# Shaping a minibinder for a CBS-domain protein

The target is a CBS-domain-containing membrane protein from Gammaproteobacteria, and the sequence here may represent just one domain of it. Its binding site spans helices and nearby loops, with a mixture of hydrophobic, polar and charged side chains.

Target sequence: MPETKTAKQIMSQRLVTFRPDMDILEAVRVLIDKRISGAPVLDQLGNLVGMLTERDCLKVALDASYYRESGGKVESFMTPAVINVSADTPAVEIAERFATSHLRRLPVLENGRLIGIVSRRDVLRQLESGWELDASRA

Starting minibinder, 81 residues: SKEKEEFLEKKAKQLQELYEEYKKADPKKREEIRKKRHKIMEEVKEVFNDEDSIEHLKFIYLYLEQLKEMRKLDEEEKKAQ

Backbone model:
């Protein structure tokens, strides 16, 4: 029988993170260069304090246009209530979370620390692999 | 989608043209240009979705970068007076 993988087993091992005091333009450039739509924000102690997403960046541009301001820090625009999963969370539960929300990425925590990021595509790829193995053995 | 990429490319060209005009403009004309740029951003907002996030990020970056430079130009104009 195929083994159900956990968040820790399927998460991205290369973390792209921001600091709260980082310039917002620099953060947007990083998202473009890394080809990702969002990344977690960690404070100086390594605590997960927010998530900066493409949707947040759109708000930055609209606010700048409306209020005639030209930037700011990541912490001013990030989403501070960060929805996350634990390292032990099974992939199927993560898939259900993605299926019932607009979330594209979820931070993975272990003992209160950020250890990775799981994307919707990562979960789907894992489930498809498990399905193919089940079909071949059934 | 390809249609969305073409839309964003068209709007990016419009932003660039307005930016070049802004550099030459007096304060009254600059206010008119800022309003036009805001309208462009509102139009882009209406077609926003997660599927083309990189292309939206590139557009957002251009907009913000130009706005930063426009603010520097405004500050220089203010000091020259």
């Amino acid at each position: 029988m195929p083994e159900t993988k956990t968040a820790k087993q399927i998460m991205s091992q290369r973390l792209v993170t921001f600091r709260p005091d980082m310039d917002i333009l620099e953060a947007v450039r990083v998202l473009i260069d890394k080809r990702i739509s969002g990344a977690p924000v960690l404070d100086q102690l390594g605590n997960l304090v927010g998530m900066l997403t493409e949707r947040d960046c759109l708000k930055v541009a609209l606010d700048a246009s409306y209020y005639r301001e030209s930037g700011g820090k990541v912490e001013s625009f990030m989403t501070p209530a960060v929805i996350n999963v634990s390292a032990d969370t099974p992939a199927v539960e993560i898939a259900e979370r993605f299926a019932t929300s607009h979330l594209r990425r979820l931070p993975v925590l272990e003992n209160g620390r950020l250890i990775g990021i799981v994307s919707r595509r990562d979960v789907l790829r894992q489930l498809e692999s498990g399905w193919e193995l089940d079909a071949s053995r059934a | 989608s390809k249609e969305k990429e073409e839309f964003l490319e068209k709007k990016a060209k419009q932003l660039q043209e307005l930016y070049e005009e802004y550099k030459k403009a007096d304060p009254k004309k600059r206010e008119e240009i800022r309003k036009k740029r805001h309208k462009i951003m509102e139009e882009v907002k209406e077609v926003f979705n997660d599927e083309d996030s990189i292309e939206h990020l590139k557009f957002i970056y251009l907009y913000l970068e130009q706005l930063k430079e426009m603010r520097k130009l405004d500050e220089e104009e203010k000091k020259a007076q």

All structures and effects on binding described here come from computation, with no laboratory measurement behind them. Each mutant makes one swap in the working design, meaning the best design so far, and is compared with it.

## The inward faces of helices 2 and 3

What does F48V, in binder helix 2, do?

Result: The mutant comes out behind in the prediction. F48 rests against target E54, R55 and L58, and with valine the model cannot place the binder reliably. The shorter side chain probably fails to cover that patch, so F48 stays.

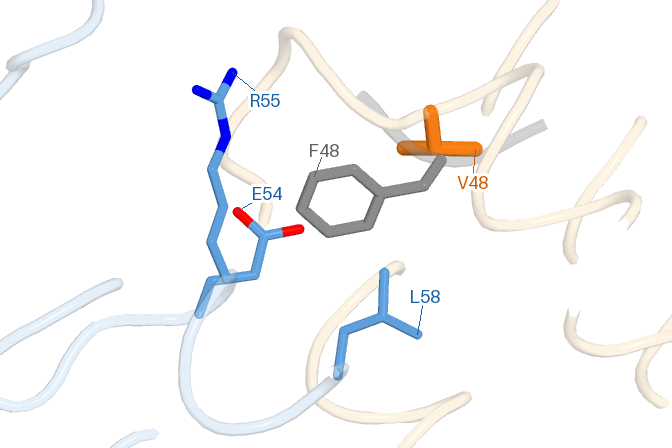
F48V beside target E54, R55 and L58, with the old side chain gray, the new one orange and target residues blue. The close-ups each come from a single predicted structure, whose polar contacts are dashed; the description keeps to bonds found in a majority of the models.

How does L64S, in helix 3, fare?

Result: This swap is expected to hurt and is dropped. L64 nestles among target L25, V60 and A61, all nonpolar. The mutant's position on the target is uncertain, but a small, polar serine would plausibly leave this greasy patch poorly filled.

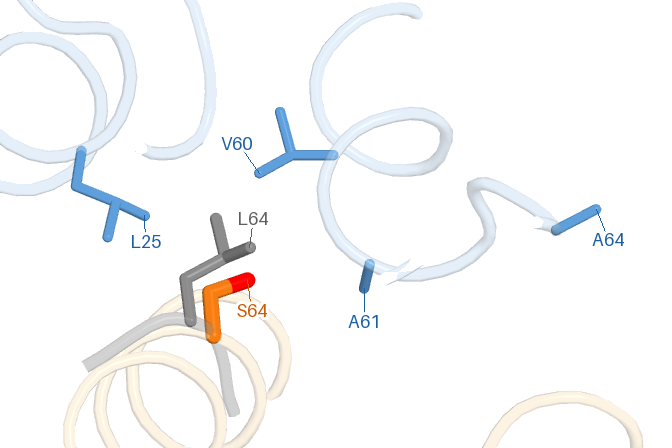
L64S near target L25, V60, A61 and A64.

What about its neighbor, with Y63L?

Result: By the model, the mutant is less likely to bind. Y63 lies against target A61 and S65 and hydrogen-bonds to that serine. Leucine yields no dependable structure of the complex. It lacks both the ring and the hydroxyl, and either loss could be responsible. Tyrosine remains.

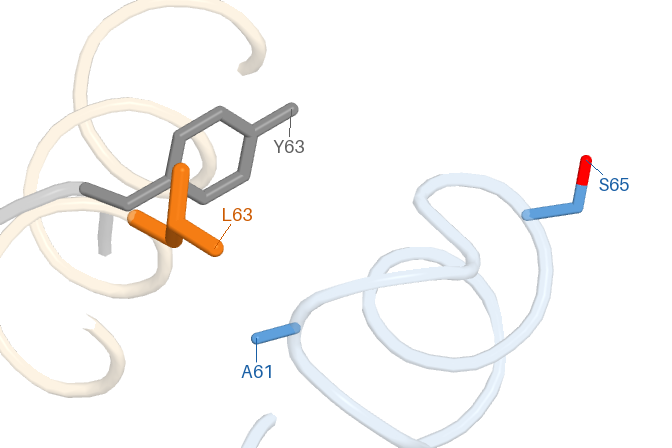
Y63L with target A61 and S65.

What follows from L57N, earlier in helix 3?

Result: It is far inferior by the score, and leucine is retained. L57 fits between target L31, I32, E54 and C57, whereas the mutant has no convincing bound arrangement. Burying asparagine's amide in these largely nonpolar surroundings would probably cost it hydrogen bonds to water with little in return.

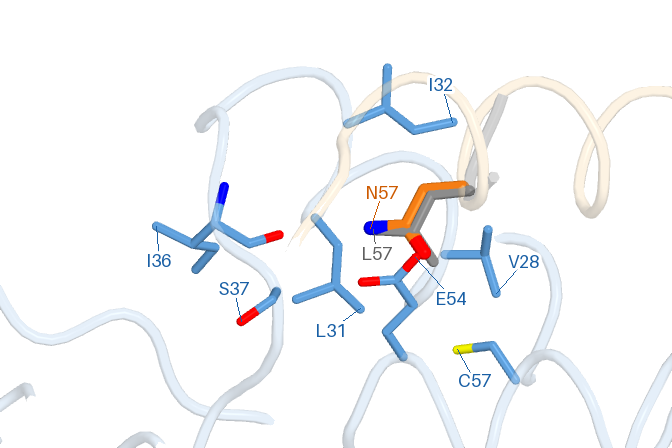
L57N among target V28, L31, I32, I36, S37, E54 and C57.

How does Y61M, a turn along the helix, compare?

Result: The mutant comes out behind in the prediction and is set aside. Y61 spreads across target L25, V28, R29 and I32. The model is unsure where the methionine version sits. Since methionine is also hydrophobic, tyrosine's broad, rigid ring may be what suits this surface.

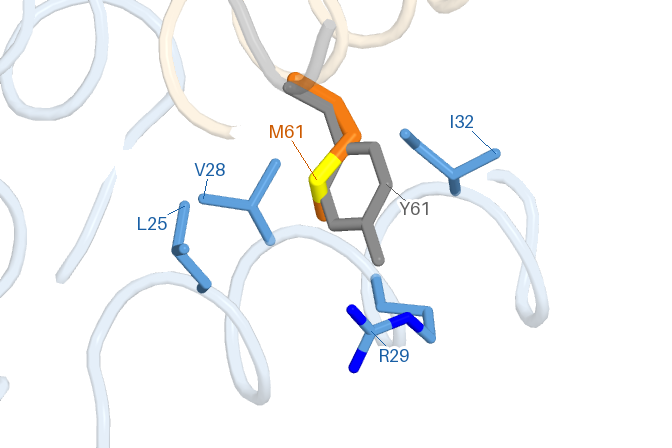
Y61M against target L25, V28, R29 and I32.

What happens with E65K, a charge reversal in helix 3?

Result: The swap is expected to help, and it joins the working design. Both glutamate and lysine only graze target L25, so direct contact does not explain the gain. Elsewhere, binder D52 now meets target S37 and binder H56 meets target E54, while binder F48 loses target E54 and R55. The altered charge may favor a somewhat different seating.

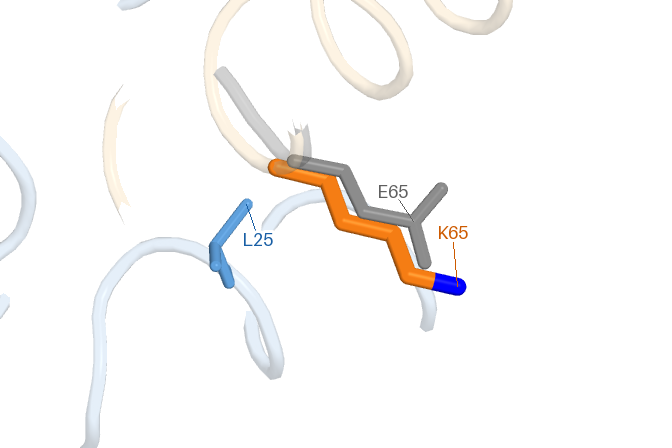
E65K next to target L25.

## Helix 3 and the loop before it

With K65 in place, what does H56G do near the start of helix 3?

Result: This mutant is inferior by the score, so histidine stays. H56 leans on target E54 and hydrogen-bonds to it, while glycine hardly reaches it. New contacts from binder M41 to target A61 and S65, and a hydrogen bond from binder E42 to target Y66, do not compensate. Glycine's flexibility may also loosen the helix.

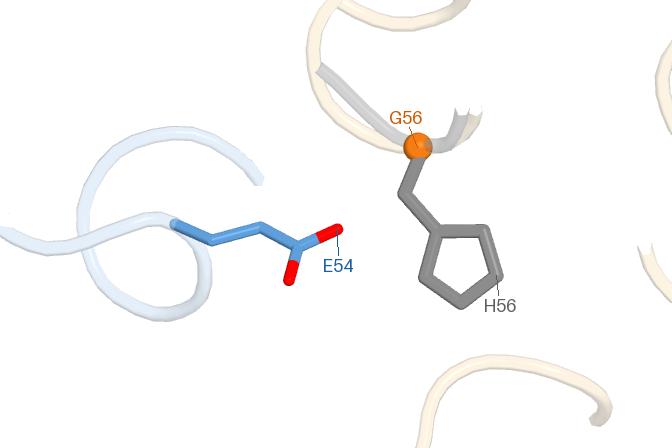
H56G beside target E54.

How does Y61M fare in this working design?

Result: The mutant is much less likely to bind, by the model. Y61 still covers target L25, V28, R29 and I32, and replacing it again leaves the complex uncertain. Losses in two backgrounds strengthen the inference that the ring matters, and Y61 is kept.

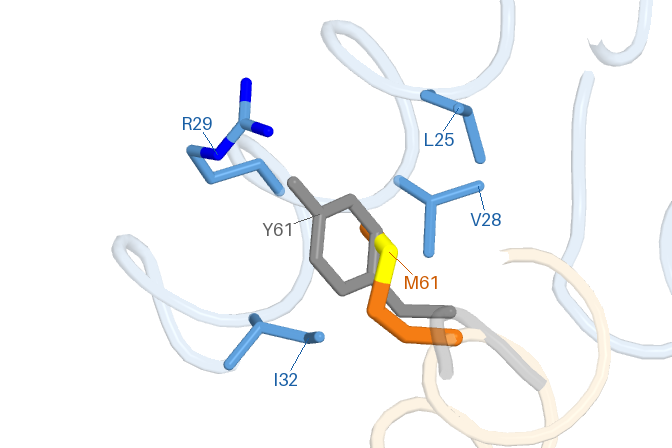
Y61M with target L25, V28, R29 and I32.

What comes of E51Y, in the loop between helices 2 and 3?

Result: It comes out far behind in the prediction and is discarded. E51 only brushes target E54 and R104, yet with tyrosine no reliable placement emerges. Such light contacts do not explain so large a drop. The loop may need the negative charge or may accommodate a bulky ring poorly.

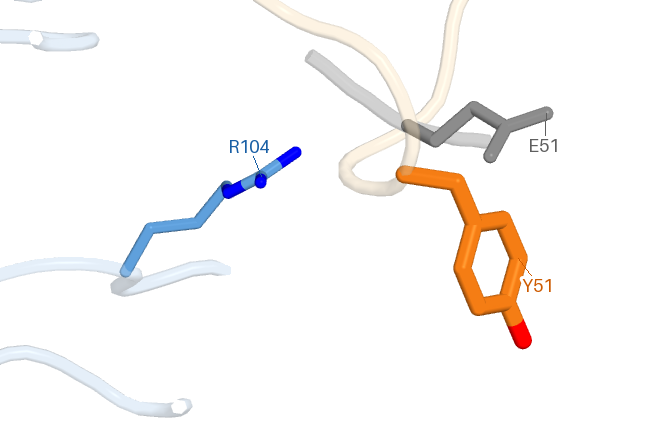
E51Y near target R104.

## Around the target's Y67 and R68

What is the effect of L67N, farther along binder helix 3?

Result: The mutant is superior by the score and becomes the working design. Leucine touches target A64, whereas asparagine lies against target Y67. A polar amide may suit this edge of the site, where it could meet the tyrosine while staying partly in water.

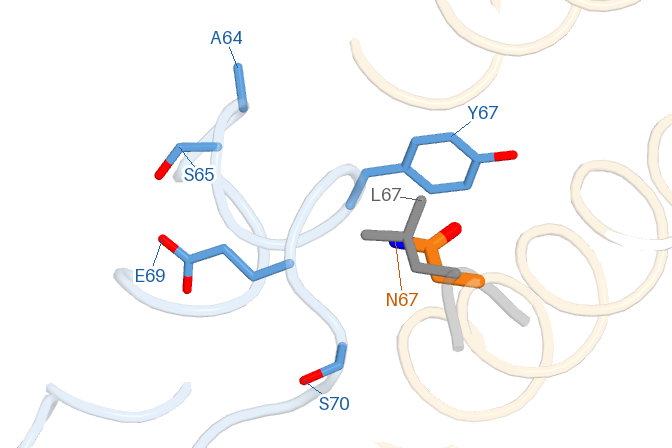
L67N among target A64, S65, Y67, E69 and S70.

With K65 and N67 carried forward, what does R34I do in helix 2?

Result: The two designs come out about level in the prediction, and R34 stays. Arginine rests on target Y67, while isoleucine just skims target R68. Binder Y63 also gains a hydrogen bond to target S65, so the loss and gain may cancel.

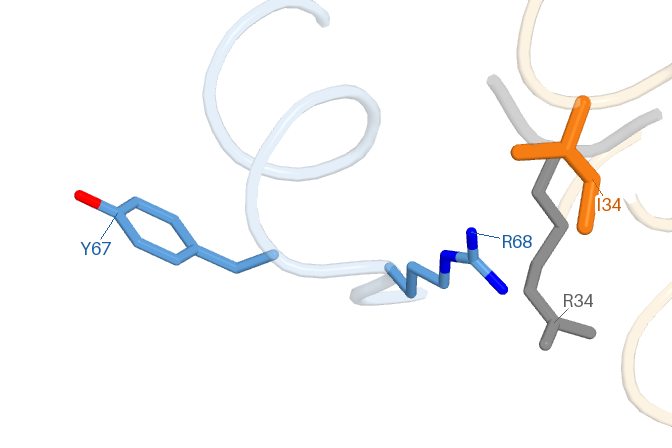
R34I beside target Y67 and R68.

## Around the target's E54 and R55

How does L57W, in binder helix 3, turn out?

Result: The swap is expected to hurt greatly and is not kept. Tryptophan retains leucine's contacts with target L31, I32, E54 and C57, adds V28, S37 and T53, and hydrogen-bonds to the S37 backbone. Binder D52 also picks up target R104. However, binder L64 leaves target V60 and A61 for F77, suggesting that the large ring pushes helix 3 out of its seat. Together with L57N, this points to a need for both nonpolar character and moderate size.

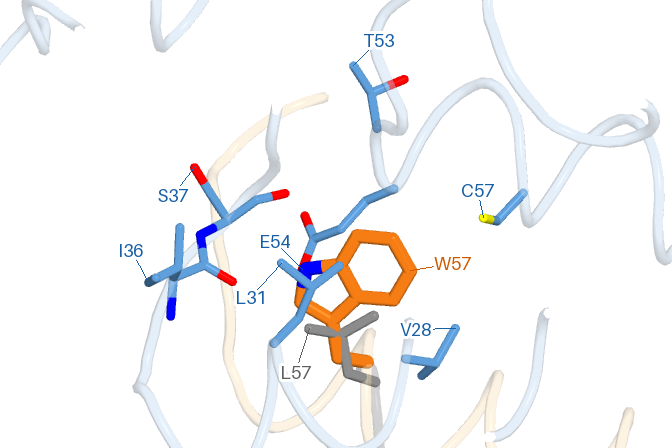
L57W among target V28, L31, I36, S37, T53, E54 and C57.

What about D50L, in the binder's loop?

Result: By the model, this mutant is less likely to bind, so aspartate remains. D50 forms a salt bridge with target R55 and a backbone hydrogen bond to target R104. Leucine makes neither and only grazes R104. An acidic side chain seems a better match for these two arginines.

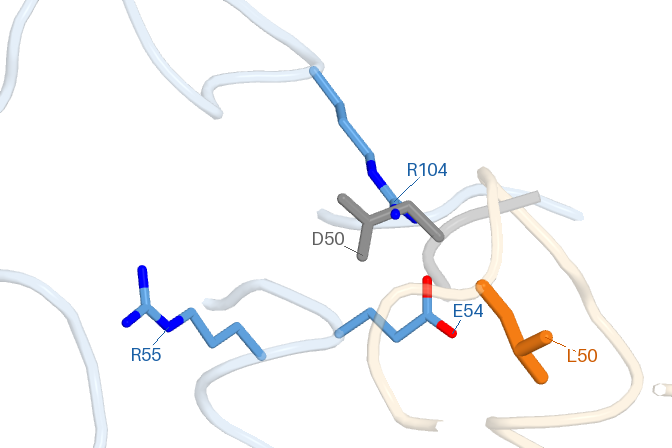
D50L near target E54, R55 and R104.

## The binder's rim and outer surface

What does E5D, in helix 1, change?

Result: The mutant comes out ahead in the prediction, and D5 enters the working design. Neither glutamate nor the shorter aspartate keeps a steady hold on the target. Two hydrogen bonds appear elsewhere, from binder H38 to the backbone of target S65 and from the backbone of binder S53 to target E54. The effect seems indirect, and the contacts do not show how it arises.

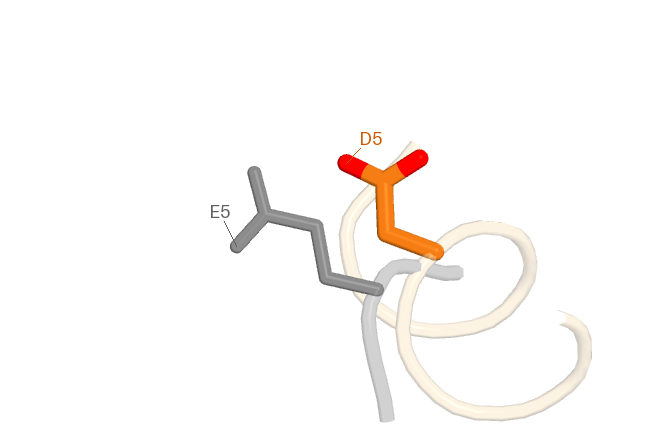
E5D, with no target residue close enough to draw.

How does F48V, in helix 2, fare alongside D5, K65 and N67?

Result: It is about equal by the score, and F48 stays. Phenylalanine now touches only target L58, and valine has no lasting contact. Binder R34, H38 and K45 gain contacts with target Y67, L62 and L58, respectively. Binder E31 loses its salt bridge to target R68, binder R34 no longer sits near that like charge, and binder H38 loses its bond to the target S65 backbone. The ring may matter less than in the starting design because it covers less of the target.

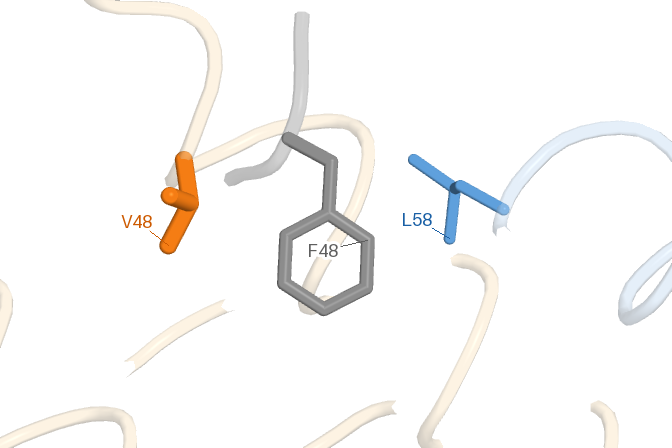
F48V beside target L58.

What happens with Q66I, in helix 3?

Result: This swap is expected to hurt and is left out. Neither side chain contacts the target consistently, so there is no direct explanation. Binder E31 loses its salt bridge with target R68, and binder I54 loses touch with target I36, perhaps through a shift in the helices.

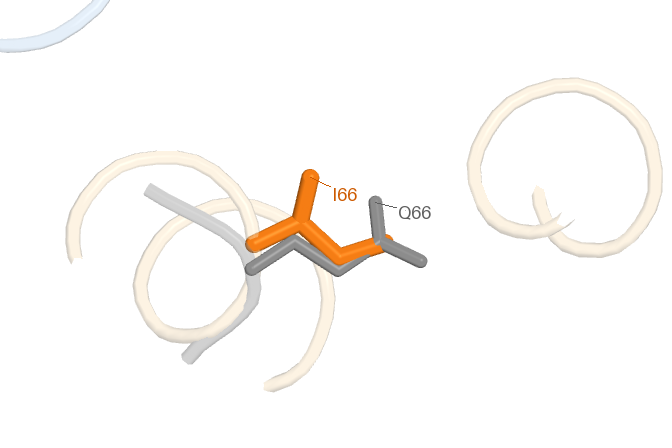
Q66I, with no target residue near enough to show.

## The whole interface

The best design carries E5D, E65K and L67N, and it is far superior to the start by the score. The model places it on the target with confidence.

Final sequence: SKEKDEFLEKKAKQLQELYEEYKKADPKKREEIRKKRHKIMEEVKEVFNDEDSIEHLKFIYLYLKQNKEMRKLDEEEKKAQ

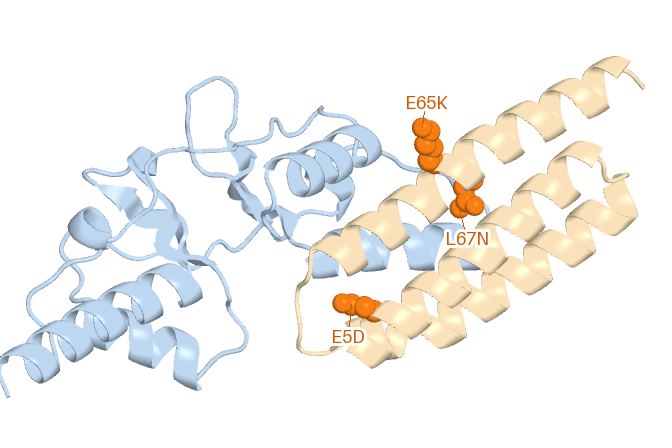
The final complex, with the target pale blue, the binder pale orange and side chains that differ from the start as orange spheres.

What does this target want from a binder?

The predictions favor a closely fitted, largely hydrophobic face on helix 3. That means a leucine-sized nonpolar side chain at binder position 57 against target L31, I32 and C57, and leucine at 64 against target V60 and A61. Tyrosine is favored at binder position 61, over the target helix from L25 to I32, and at 63, beside target A61 and S65. Binder H38, M41, E42 and K45 add contacts from helix 2, though no swap tests them.

Around that core, the predictions favor polar residues on the binder: an acidic loop with D50 and E51 near the target's arginines, H56 bonded to target E54, and asparagine at 67. Binder K65 and D5 are also preferred, apparently indirectly. Binder position 34 tolerates isoleucine, while the value of F48 depends on the rest of the design.

The swaps to avoid, by the model, are those that make the core leucines polar, overfill position 57, remove either interface tyrosine, put glycine at 56, or place hydrophobic side chains at 50, 51 or 66.